# Antibody Fv variants against a YdhG-like domain-containing protein

The target is a bacterial YdhG-like domain-containing protein, possibly a single domain of it. Its site is a largely helical surface with an adjoining loop, combining acidic side chains with prolines and aromatic rings.

Target sequence: MLPIHEVESFLKYTPSPLQDIVFELRNLIAEVASDAVEVVRWGGLSYFHEGRGGIVSAGICQIGVHEGYVRLDFIHGAFLSDPKHLLEGNQKAKRYVRIRSYEEAPWGDLKQLIEESSRFDPRSLQFKD

Starting Fv: VH: EVQLVQSGAEVKKPGSSVKVSCKASGYTFTNYRMHWVRQAPGQGLEWIGEIKPKTDFVKYNQKFKDRATLTVDKSTSTAYMELSSLRSEDTAVYYCARMGFGSRQYGMDVWGQGTLVTVSS VL: DIQMTQSPSSVSASVGDRVTITCKASQSVDDYLAWYQQKPGKSPKLLIYKASNLQSGVPSRFSDSGSGTDFTLTISSLQPEDFATYFCQQHYWTPHTFGGGTKVEIK

The two are predicted to dock like this:
Amino acid sequence: MLPIHEVESFLKYTPSPLQDIVFELRNLIAEVASDAVEVVRWGGLSYFHEGRGGIVSAGICQIGVHEGYVRLDFIHGAFLSDPKHLLEGNQKAKRYVRIRSYEEAPWGDLKQLIEESSRFDPRSLQFKD
Amino acid sequence: EVQLVQSGAEVKKPGSSVKVSCKASGYTFTNYRMHWVRQAPGQGLEWIGEIKPKTDFVKYNQKFKDRATLTVDKSTSTAYMELSSLRSEDTAVYYCARMGFGSRQYGMDVWGQGTLVTVSS
Amino acid sequence: DIQMTQSPSSVSASVGDRVTITCKASQSVDDYLAWYQQKPGKSPKLLIYKASNLQSGVPSRFSDSGSGTDFTLTISSLQPEDFATYFCQQHYWTPHTFGGGTKVEIK
């Protein structure tokens, strides 16, 4: 995980309520994917497993800040179990969840999505015909 | 009854440090953040920082970042504010105040009684 | 840092008067604004949170209007216990800045 001062610098123009969402997501990621690498890329905080390929192919999730909400992106979201239908989007693999409120966020379900994404190995798709 | 009870008044010399305690009771300590605010005599209110007791995560007013340290002891439901390299301008009443999350994030609804810190030679 | 400009700095008023206090933010704070009352020697007391919500136990003569940058606290009929100093605070941006205060005094 990045030093706190780098994350604070990334968030310097982010309103406090949205910062709270970002820090909670960071805590969930650290809890379930303790070996994840965190980098600032593409205007967000990107998380991936070092040694499973590049940032995209080994991606776990990305946290992006938008006006009025935080977006949690899953590069391989189409392959994750989503029994509560939290994932949005219609791209081939990428999915996301928009989070507008700390109190109303489904933190337990978000943690499970992050955990499943962390366990997902995209190389398993390359060996299937 | 929800209460925040602070440690007693302190007289300090310039260059020293002070550590003010704030003991919480009557609510689940980890469900609320703790804020620290000070008020110099006859002056307005100044936000020092906040801490999330569940994660020990701290945000500081940049004015105090190099001198203030916010901590909690979850086992005693107590928050602490330490201010180092004290100057005469640091003479103030120091308050702890809680603020919730989500629908409770919108105001400091319970305040401690205040701790007067006097910095004089 | 977001400046919170509060006016007037003081007002002399009689019991029964309508008192209006304004608070202006240097940029939008959405509705993340609170009002506090402070009596001499006492801790601040929350009156209004998230711009328009009256804290439990606060009399209905206190009200707020506004959003974004311009906010107004109104005391519709001043009572003897309302002579105090009033502060606004934004908590949308870090640091969570307070207004300079408005002292309401008996005339």
């Amino acid at each position: 995980m990045l030093p706190i001062h780098e994350v604070e610098s990334f968030l310097k123009y982010t309103p406090s309520p949205l910062q709270d969402i970002v820090f909670e997501l960071r805590n969930l990621i650290a809890e379930v994917a303790s070996d994840a690498v965190e980098v600032v890329r593409w205007g967000g905080l990107s998380y991936f497993h070092e040694g499973r390929g590049g940032i995209v192919s080994a991606g776990i999730c990305q946290i992006g800040v938008h006006e009025g909400y935080v977006r949690l992106d899953f590069i391989h979201g189409a392959f994750l179990s989503d029994p509560k239908h939290l994932l949005e989007g219609n791209q081939k693999a990428k999915r996301y969840v928009r989070i507008r409120s700390y109190e109303e966020a489904p933190w337990g379900d978000l943690k499970q999505l992050i955990e499943e994404s962390s366990r997902f190995d995209p190389r398993s798709l390359q060996f299937k015909d | 009854e929800v209460q925040l009870v602070q440690s007693g008044a302190e007289v300090k010399k310039p260059g020293s440090s002070v550590k003010v305690s704030c003991k919480a009771s009557g609510y689940t300590f980890t469900n609320y953040r703790m804020h620290w605010v000070r008020q110099a005599p006859g002056q307005g209110l100044e936000w020092i920082g906040e801490i999330k007791p569940k994660t020990d995560f701290v945000k500081y007013n940049q004015k105090f970042k190099d001198r203030a340290t916010l901590t909690v002891d979850k086992s005693t439901s107590t928050a602490y504010m330490e201010l180092s390299s004290l100057r005469s301008e640091d003479t103030a009443v120091y308050y702890c105040a809680r603020m919730g999350f989500g629908s409770r994030q919108y105001g400091m609804d319970v305040w401690g009684q205040g701790t007067l810190v006097t910095v004089s030679s | 840092d977001i400046q919170m400009t509060q006016s007037p700095s003081s007002v002399s008023a009689s019991v029964g008067d309508r008192v209006t206090i304004t608070c202006k933010a240097s940029q939008s704070v959405d509705d993340y604004l609170a009002w506090y009352q402070q009596k001499p020697g006492k801790s601040p007391k929350l009156l209004i949170y998230k711009a328009s919500n009256l804290q439990s136990g606060v009399p209905s003569r206190f009200s707020d209007s506004g959003s974004g940058t311009d906010f107004t606290l109104t005391i519709s009929s001043l009572q003897p216990e309302d002579f105090a100093t009033y502060f606004c605070q934004q908590h949308y941006w870090t640091p969570h800045t307070f207004g300079g205060g408005t002292k309401v005094e008996i005339k």

All structures and binding effects are computed, and none has been tested experimentally. Numbering is sequential along each chain, and antibody residues are marked VH or VL.

## Trial 1: VL Y32R

VL Tyr32, in CDR-L1, rests against target Pro17. With arginine here, predicted binding is weaker. No reliable complex emerges, possibly because a flexible, charged side chain covers proline less well than a ring does. The starting Fv remains the parent sequence.

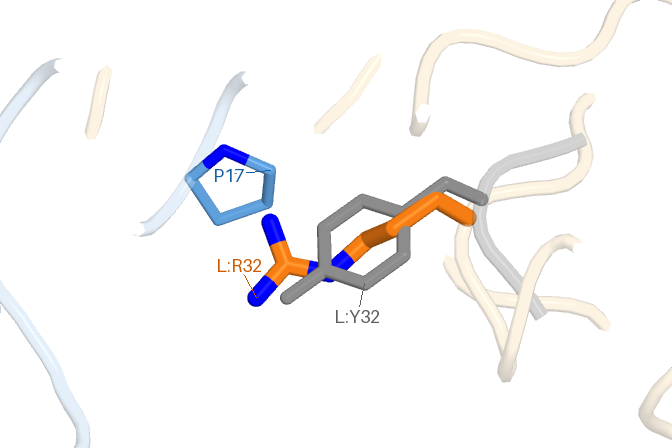
VL Y32R beside target Pro17, with the old side chain gray, the new one orange and the target blue. Throughout, dashed lines are the polar contacts of just the one model drawn; the text goes by what most predictions agree on, which may be fewer bonds.

## Trial 2: VH R104S

VH Arg104, in CDR-H3, has no persistent target contact. Predicted affinity is essentially unchanged, and the mutation is not kept. Serine also finds no steady partner, which may explain the indifference, although VH Ser103 loses its hydrogen bond to target Glu103 and VH Glu50 approaches the like-charged target Asp20.

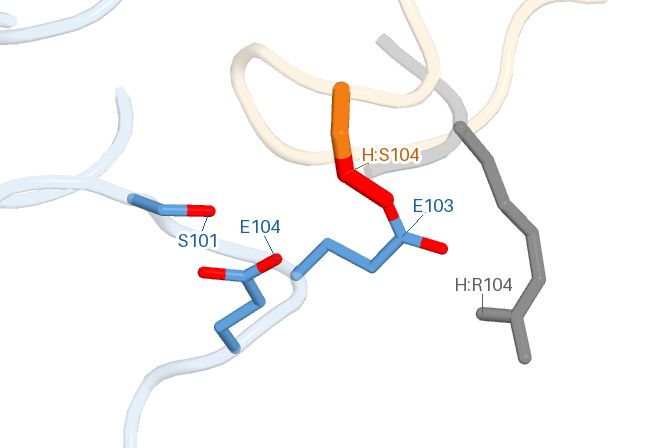
VH R104S near target Ser101, Glu103 and Glu104, with the old binder superposed on the new pose.

## Trial 3: VH F57L + VL Y92L

VH Phe57, in CDR-H2, contacts target Ile4 and Phe23. VL Tyr92, in CDR-L3, covers target Pro15 and Pro17 and shares a backbone hydrogen bond with target Ser16. The double mutant is a far poorer predicted binder and is dropped. Its placement is uncertain, and the loss of either ring could be responsible.

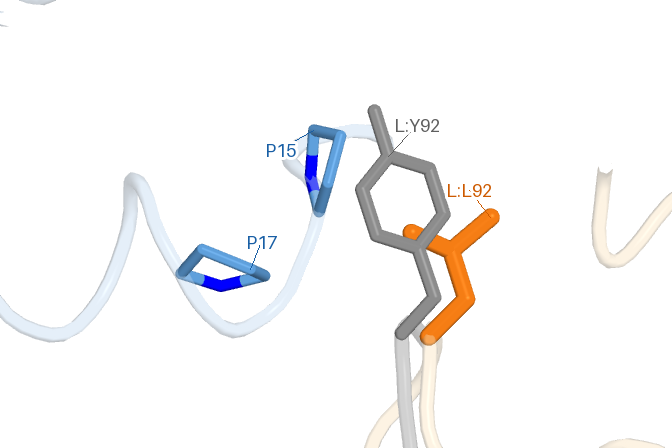
VL Y92L beside target Pro15 and Pro17.

## Trial 4: VH F101M

VH Phe101, in CDR-H3, lies against target Tyr102. Methionine is expected to enhance affinity and enters the parent sequence. It makes no steady contact itself. VL Thr94 replaces VH Lys59 in hydrogen bonding to target Ser16, and VH Ser103 loses its bond to target Glu103. These contacts do not explain the gain.

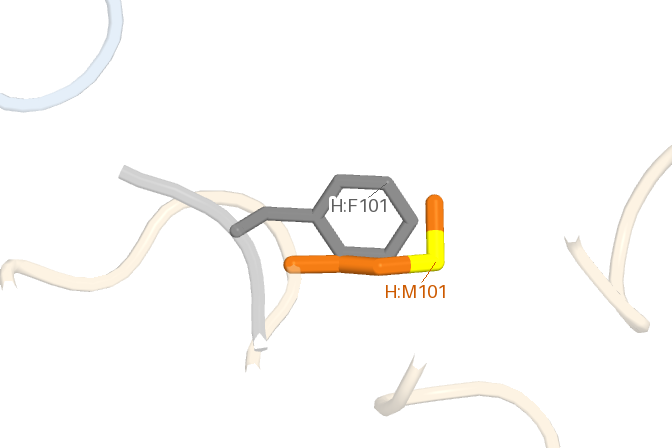
VH F101M, with the old binder superposed on the new pose.

## Trial 5: VH Y106D + VL Y92I

VH Tyr106, in CDR-H3, grazes target Tyr102 and Glu103, while VL Tyr92 covers the two target prolines. Predicted affinity is much lower, and the pair is discarded. No dependable binding mode is found. Added negative charge near an acidic surface and the lost VL ring are both plausible causes.

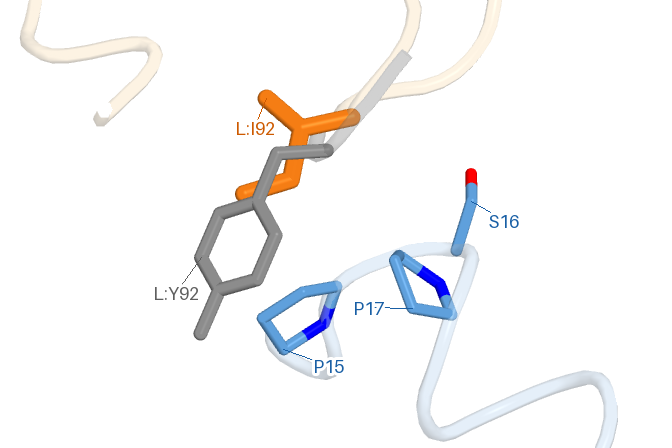
VL Y92I beside target Pro15, Ser16 and Pro17.

## Trial 6: VH G102Y + S103F

In CDR-H3, VH Gly102 and Ser103 lightly touch target Tyr102 and Glu103, respectively. The variant is predicted to bind far more weakly, so the parent sequence stands. The complex cannot be modeled reliably; two adjacent rings may crowd the loop.

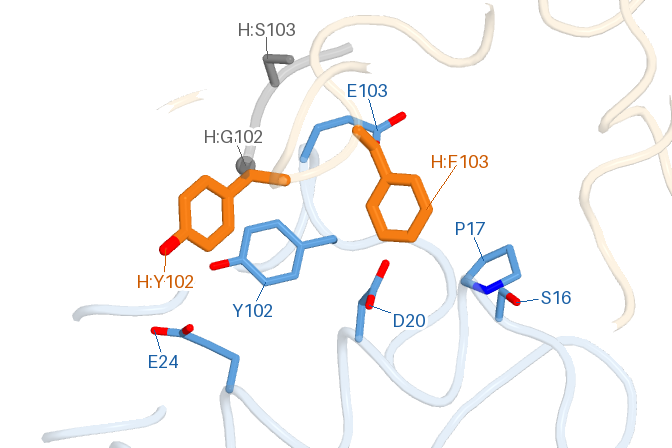
VH G102Y + S103F with target residues including Asp20, Tyr102 and Glu103.

## Trial 7: VH T55Y

VH Thr55, in CDR-H2, only just reaches target Asn27. Predicted binding is stronger with tyrosine, which is carried forward. The ring lies against target Phe23, Glu24 and Asn27, and the residue hydrogen bonds to target Glu24 and Tyr102. Its greater reach and polar tip probably suit this mixed surface.

The pose also shifts. VH Lys54 forms a salt bridge with target Glu24, and VH Met101 meets target Asp20 and Tyr102. VH Lys59 loses its salt bridge to target Asp20, and VL Thr94 its bond to target Ser16.

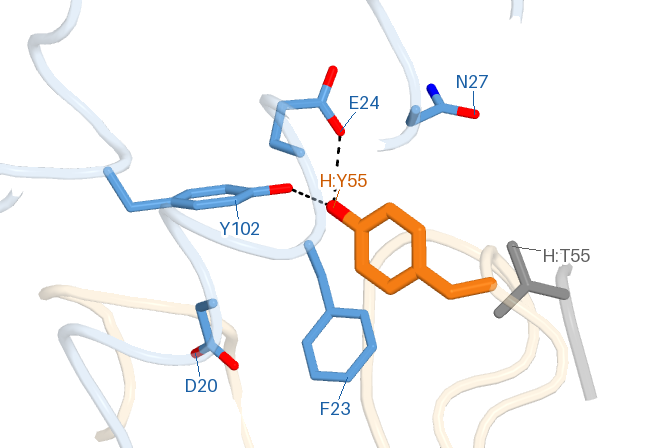
VH T55Y among target Asp20, Phe23, Glu24, Asn27 and Tyr102.

## Trial 8: VH G102I + S103Y

The VH Gly102 backbone now hydrogen bonds to target Asp20, and VH Ser103 to target Glu103. The pair is expected to reduce affinity and is not kept. Both bonds disappear, isoleucine merely brushes target Tyr102, and the new tyrosine has no stable partner. Despite new hydrogen bonds elsewhere, VH Met101 loses its packing, suggesting that the added bulk displaces the loop.

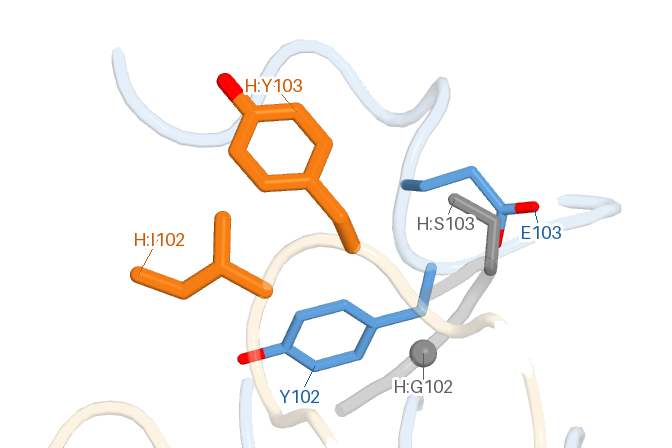
VH G102I + S103Y near target Tyr102 and Glu103, with the old binder superposed on the new pose.

## Trial 9: VL Y92Q

VL Tyr92 still spans target Pro15 and Pro17. With glutamine, predicted affinity is lower, so tyrosine stays. Glutamine keeps the contact with target Pro15 and the backbone bond to Ser16 but loses Pro17, implying that a broad ring is needed to cover both prolines.

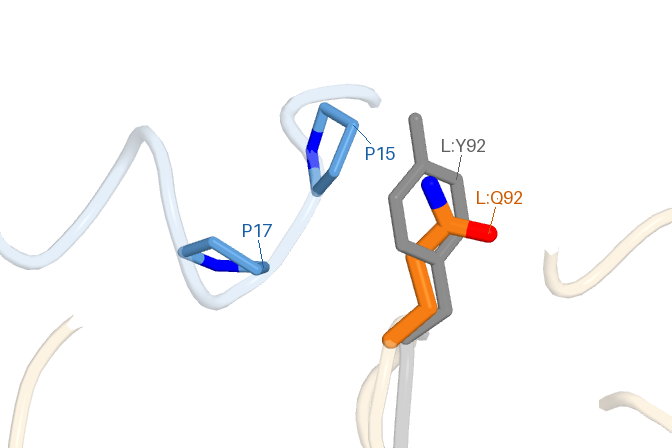
VL Y92Q beside target Pro15 and Pro17.

## Trial 10: VL Y92M

Methionine replaces VL Tyr92 over the same proline pair. This variant is a poorer predicted binder and is set aside. It retains target Pro15 and Ser16 but misses Pro17, so hydrophobicity alone seems insufficient.

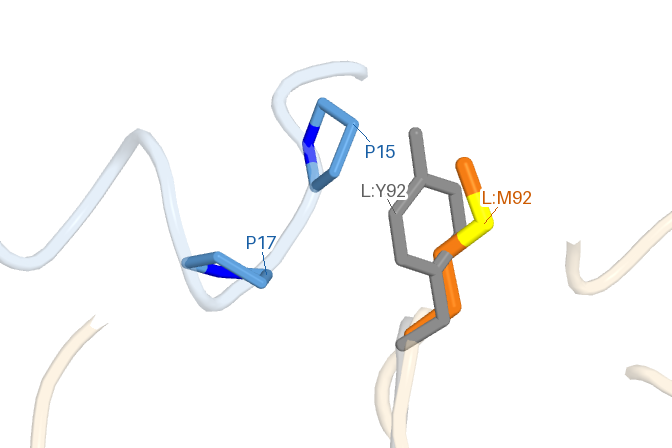
VL Y92M beside target Pro15 and Pro17.

## Trial 11: VH M34P + F57E

VH Met34, in CDR-H1, has no steady target contact, whereas VH Phe57 touches target Ile4, Glu8 and Phe23. Predicted binding is weaker, and the parent sequence is retained. Glutamate keeps only target Phe23, and VH Tyr55 loses its hydrogen bond to target Tyr102. Proline may distort the backbone next to VH Arg33, but the two mutations are not separated here.

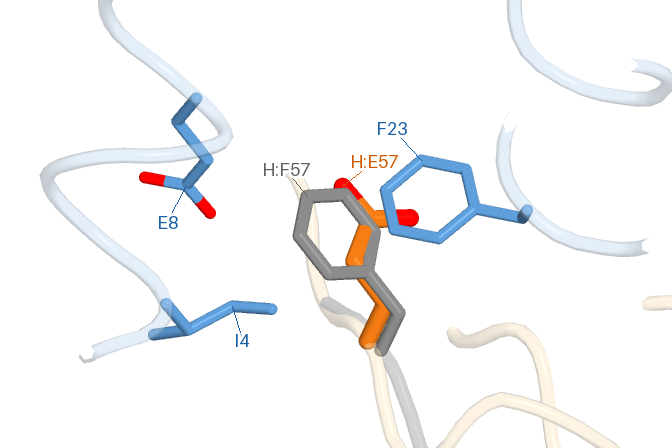
VH F57E near target Ile4, Glu8 and Phe23.

## Trial 12: VH K59R + R104N

VH Lys59, in CDR-H2, grazes target Glu8, and VH Arg104 now forms a salt bridge with target Glu103. Predicted binding is about the same, and neither mutation is adopted. VH Arg59 hydrogen bonds to target Gln19, and VH Asn104 to target Glu103. These gains may be offset by the lost salt bridge and by CDR-H3 contacts lost at target Asp20 and Ser16.

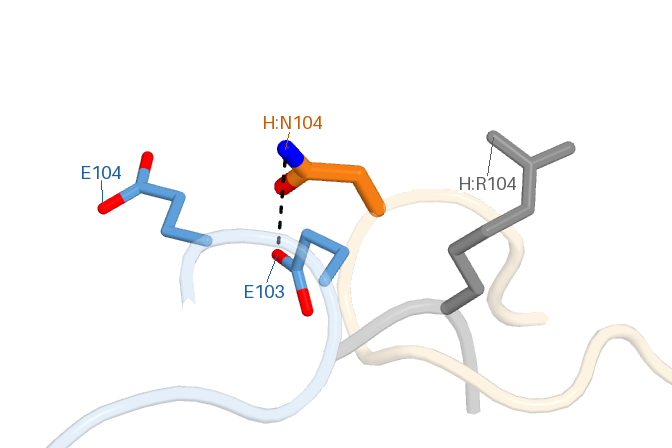
VH R104N beside target Glu103 and Glu104.

## Trial 13: VH G102Y + R104S

VH Gly102 bonds through its backbone to target Asp20, and VH Arg104 pairs with target Glu103. The variant is predicted to bind more tightly and becomes the parent sequence. Both interactions are lost, but VH Tyr102 settles against target Tyr102 and Glu103, while VH Tyr106 meets target Pro17 and hydrogen bonds to Asp20. The loop may accommodate one ring when serines follow it, though neither mutation can be credited alone.

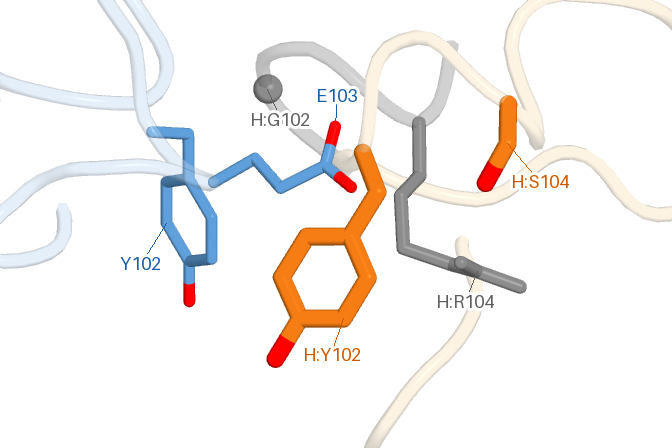
VH G102Y + R104S near target Tyr102 and Glu103, with the old binder superposed on the new pose.

## Trial 14: VL Y92R

VL Tyr92 continues to cover target Pro15 and Pro17. Arginine is expected to reduce affinity sharply and is rejected. The backbone bond to target Ser16 and contact with Pro15 survive, but Pro17 is again lost. Placing a charge against this nonpolar patch may add to the cost.

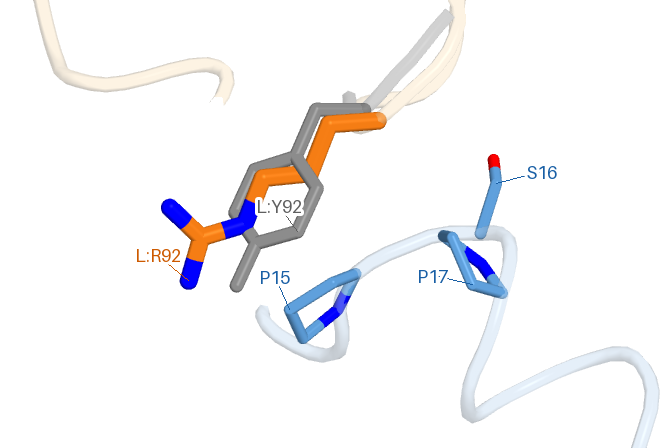
VL Y92R beside target Pro15, Ser16 and Pro17.

## Trial 15: VH F57E + Y102G

VH Phe57 contacts target Ile4, Glu8 and Phe23, and VH Tyr102 lies against target Tyr102 and Glu103. Predicted affinity is higher, and both mutations are kept. VH Glu57 retains target Phe23 and hydrogen bonds to Asn27, while the restored glycine makes only glancing contacts. VH Lys59 gains a hydrogen bond to target Gln19 and contact with Phe23. These gains may outweigh the lost VH Lys54 salt bridge and reduced packing, but the mutations' separate contributions are unknown.

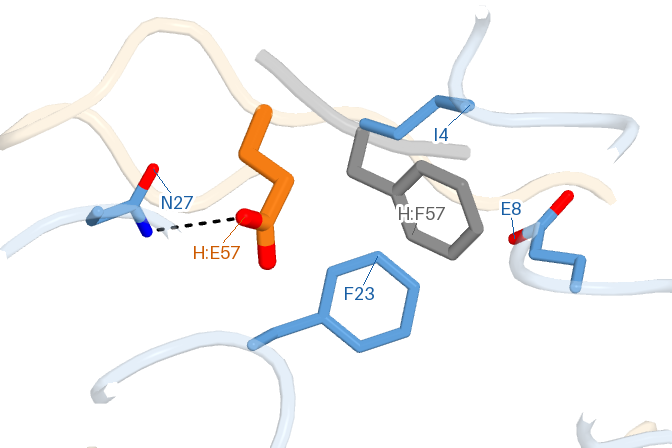
VH F57E near target Ile4, Glu8, Phe23 and Asn27.

## VH T55Y + F57E + F101M + R104S

This combination is the best of the series. It is a far better predicted binder than the starting Fv, and its interface is modeled with confidence.

Final Fv: VH: EVQLVQSGAEVKKPGSSVKVSCKASGYTFTNYRMHWVRQAPGQGLEWIGEIKPKYDEVKYNQKFKDRATLTVDKSTSTAYMELSSLRSEDTAVYYCARMGMGSSQYGMDVWGQGTLVTVSS VL: DIQMTQSPSSVSASVGDRVTITCKASQSVDDYLAWYQQKPGKSPKLLIYKASNLQSGVPSRFSDSGSGTDFTLTISSLQPEDFATYFCQQHYWTPHTFGGGTKVEIK

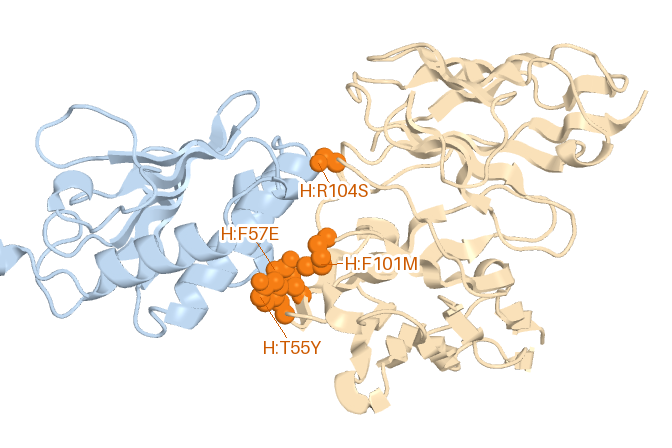
The whole final complex, with the target pale blue, the binder pale orange and side chains that differ from the start as orange spheres.

## What the predictions favor

The predictions favor aromatic residues over the target's Tyr13 to Pro17 segment: VL Tyr92 across both prolines, VL Tyr32 on Pro17, and VL Trp93, which is never varied, on Tyr13 to Pro15. Target Asp20 is met by positive charges from VH Arg33 and Lys52, also unvaried, and by hydrogen bonds from VH Ser103.

Around target Phe23, Glu24 and Asn27, the models favor side chains that both pack and hydrogen bond, most clearly VH Tyr55 and, in the final context, VH Glu57. In CDR-H3 they favor VH Met101 against target Tyr102, followed by small residues, although a lone tyrosine at VH 102 can be accommodated.

The changes to avoid, by these predictions, are removing the ring at VL 92, placing arginine at VL 32, and enlarging VH 102 and 103 together. Proline at VH 34 and aspartate at VH 106 are also suspect, though neither is tested alone.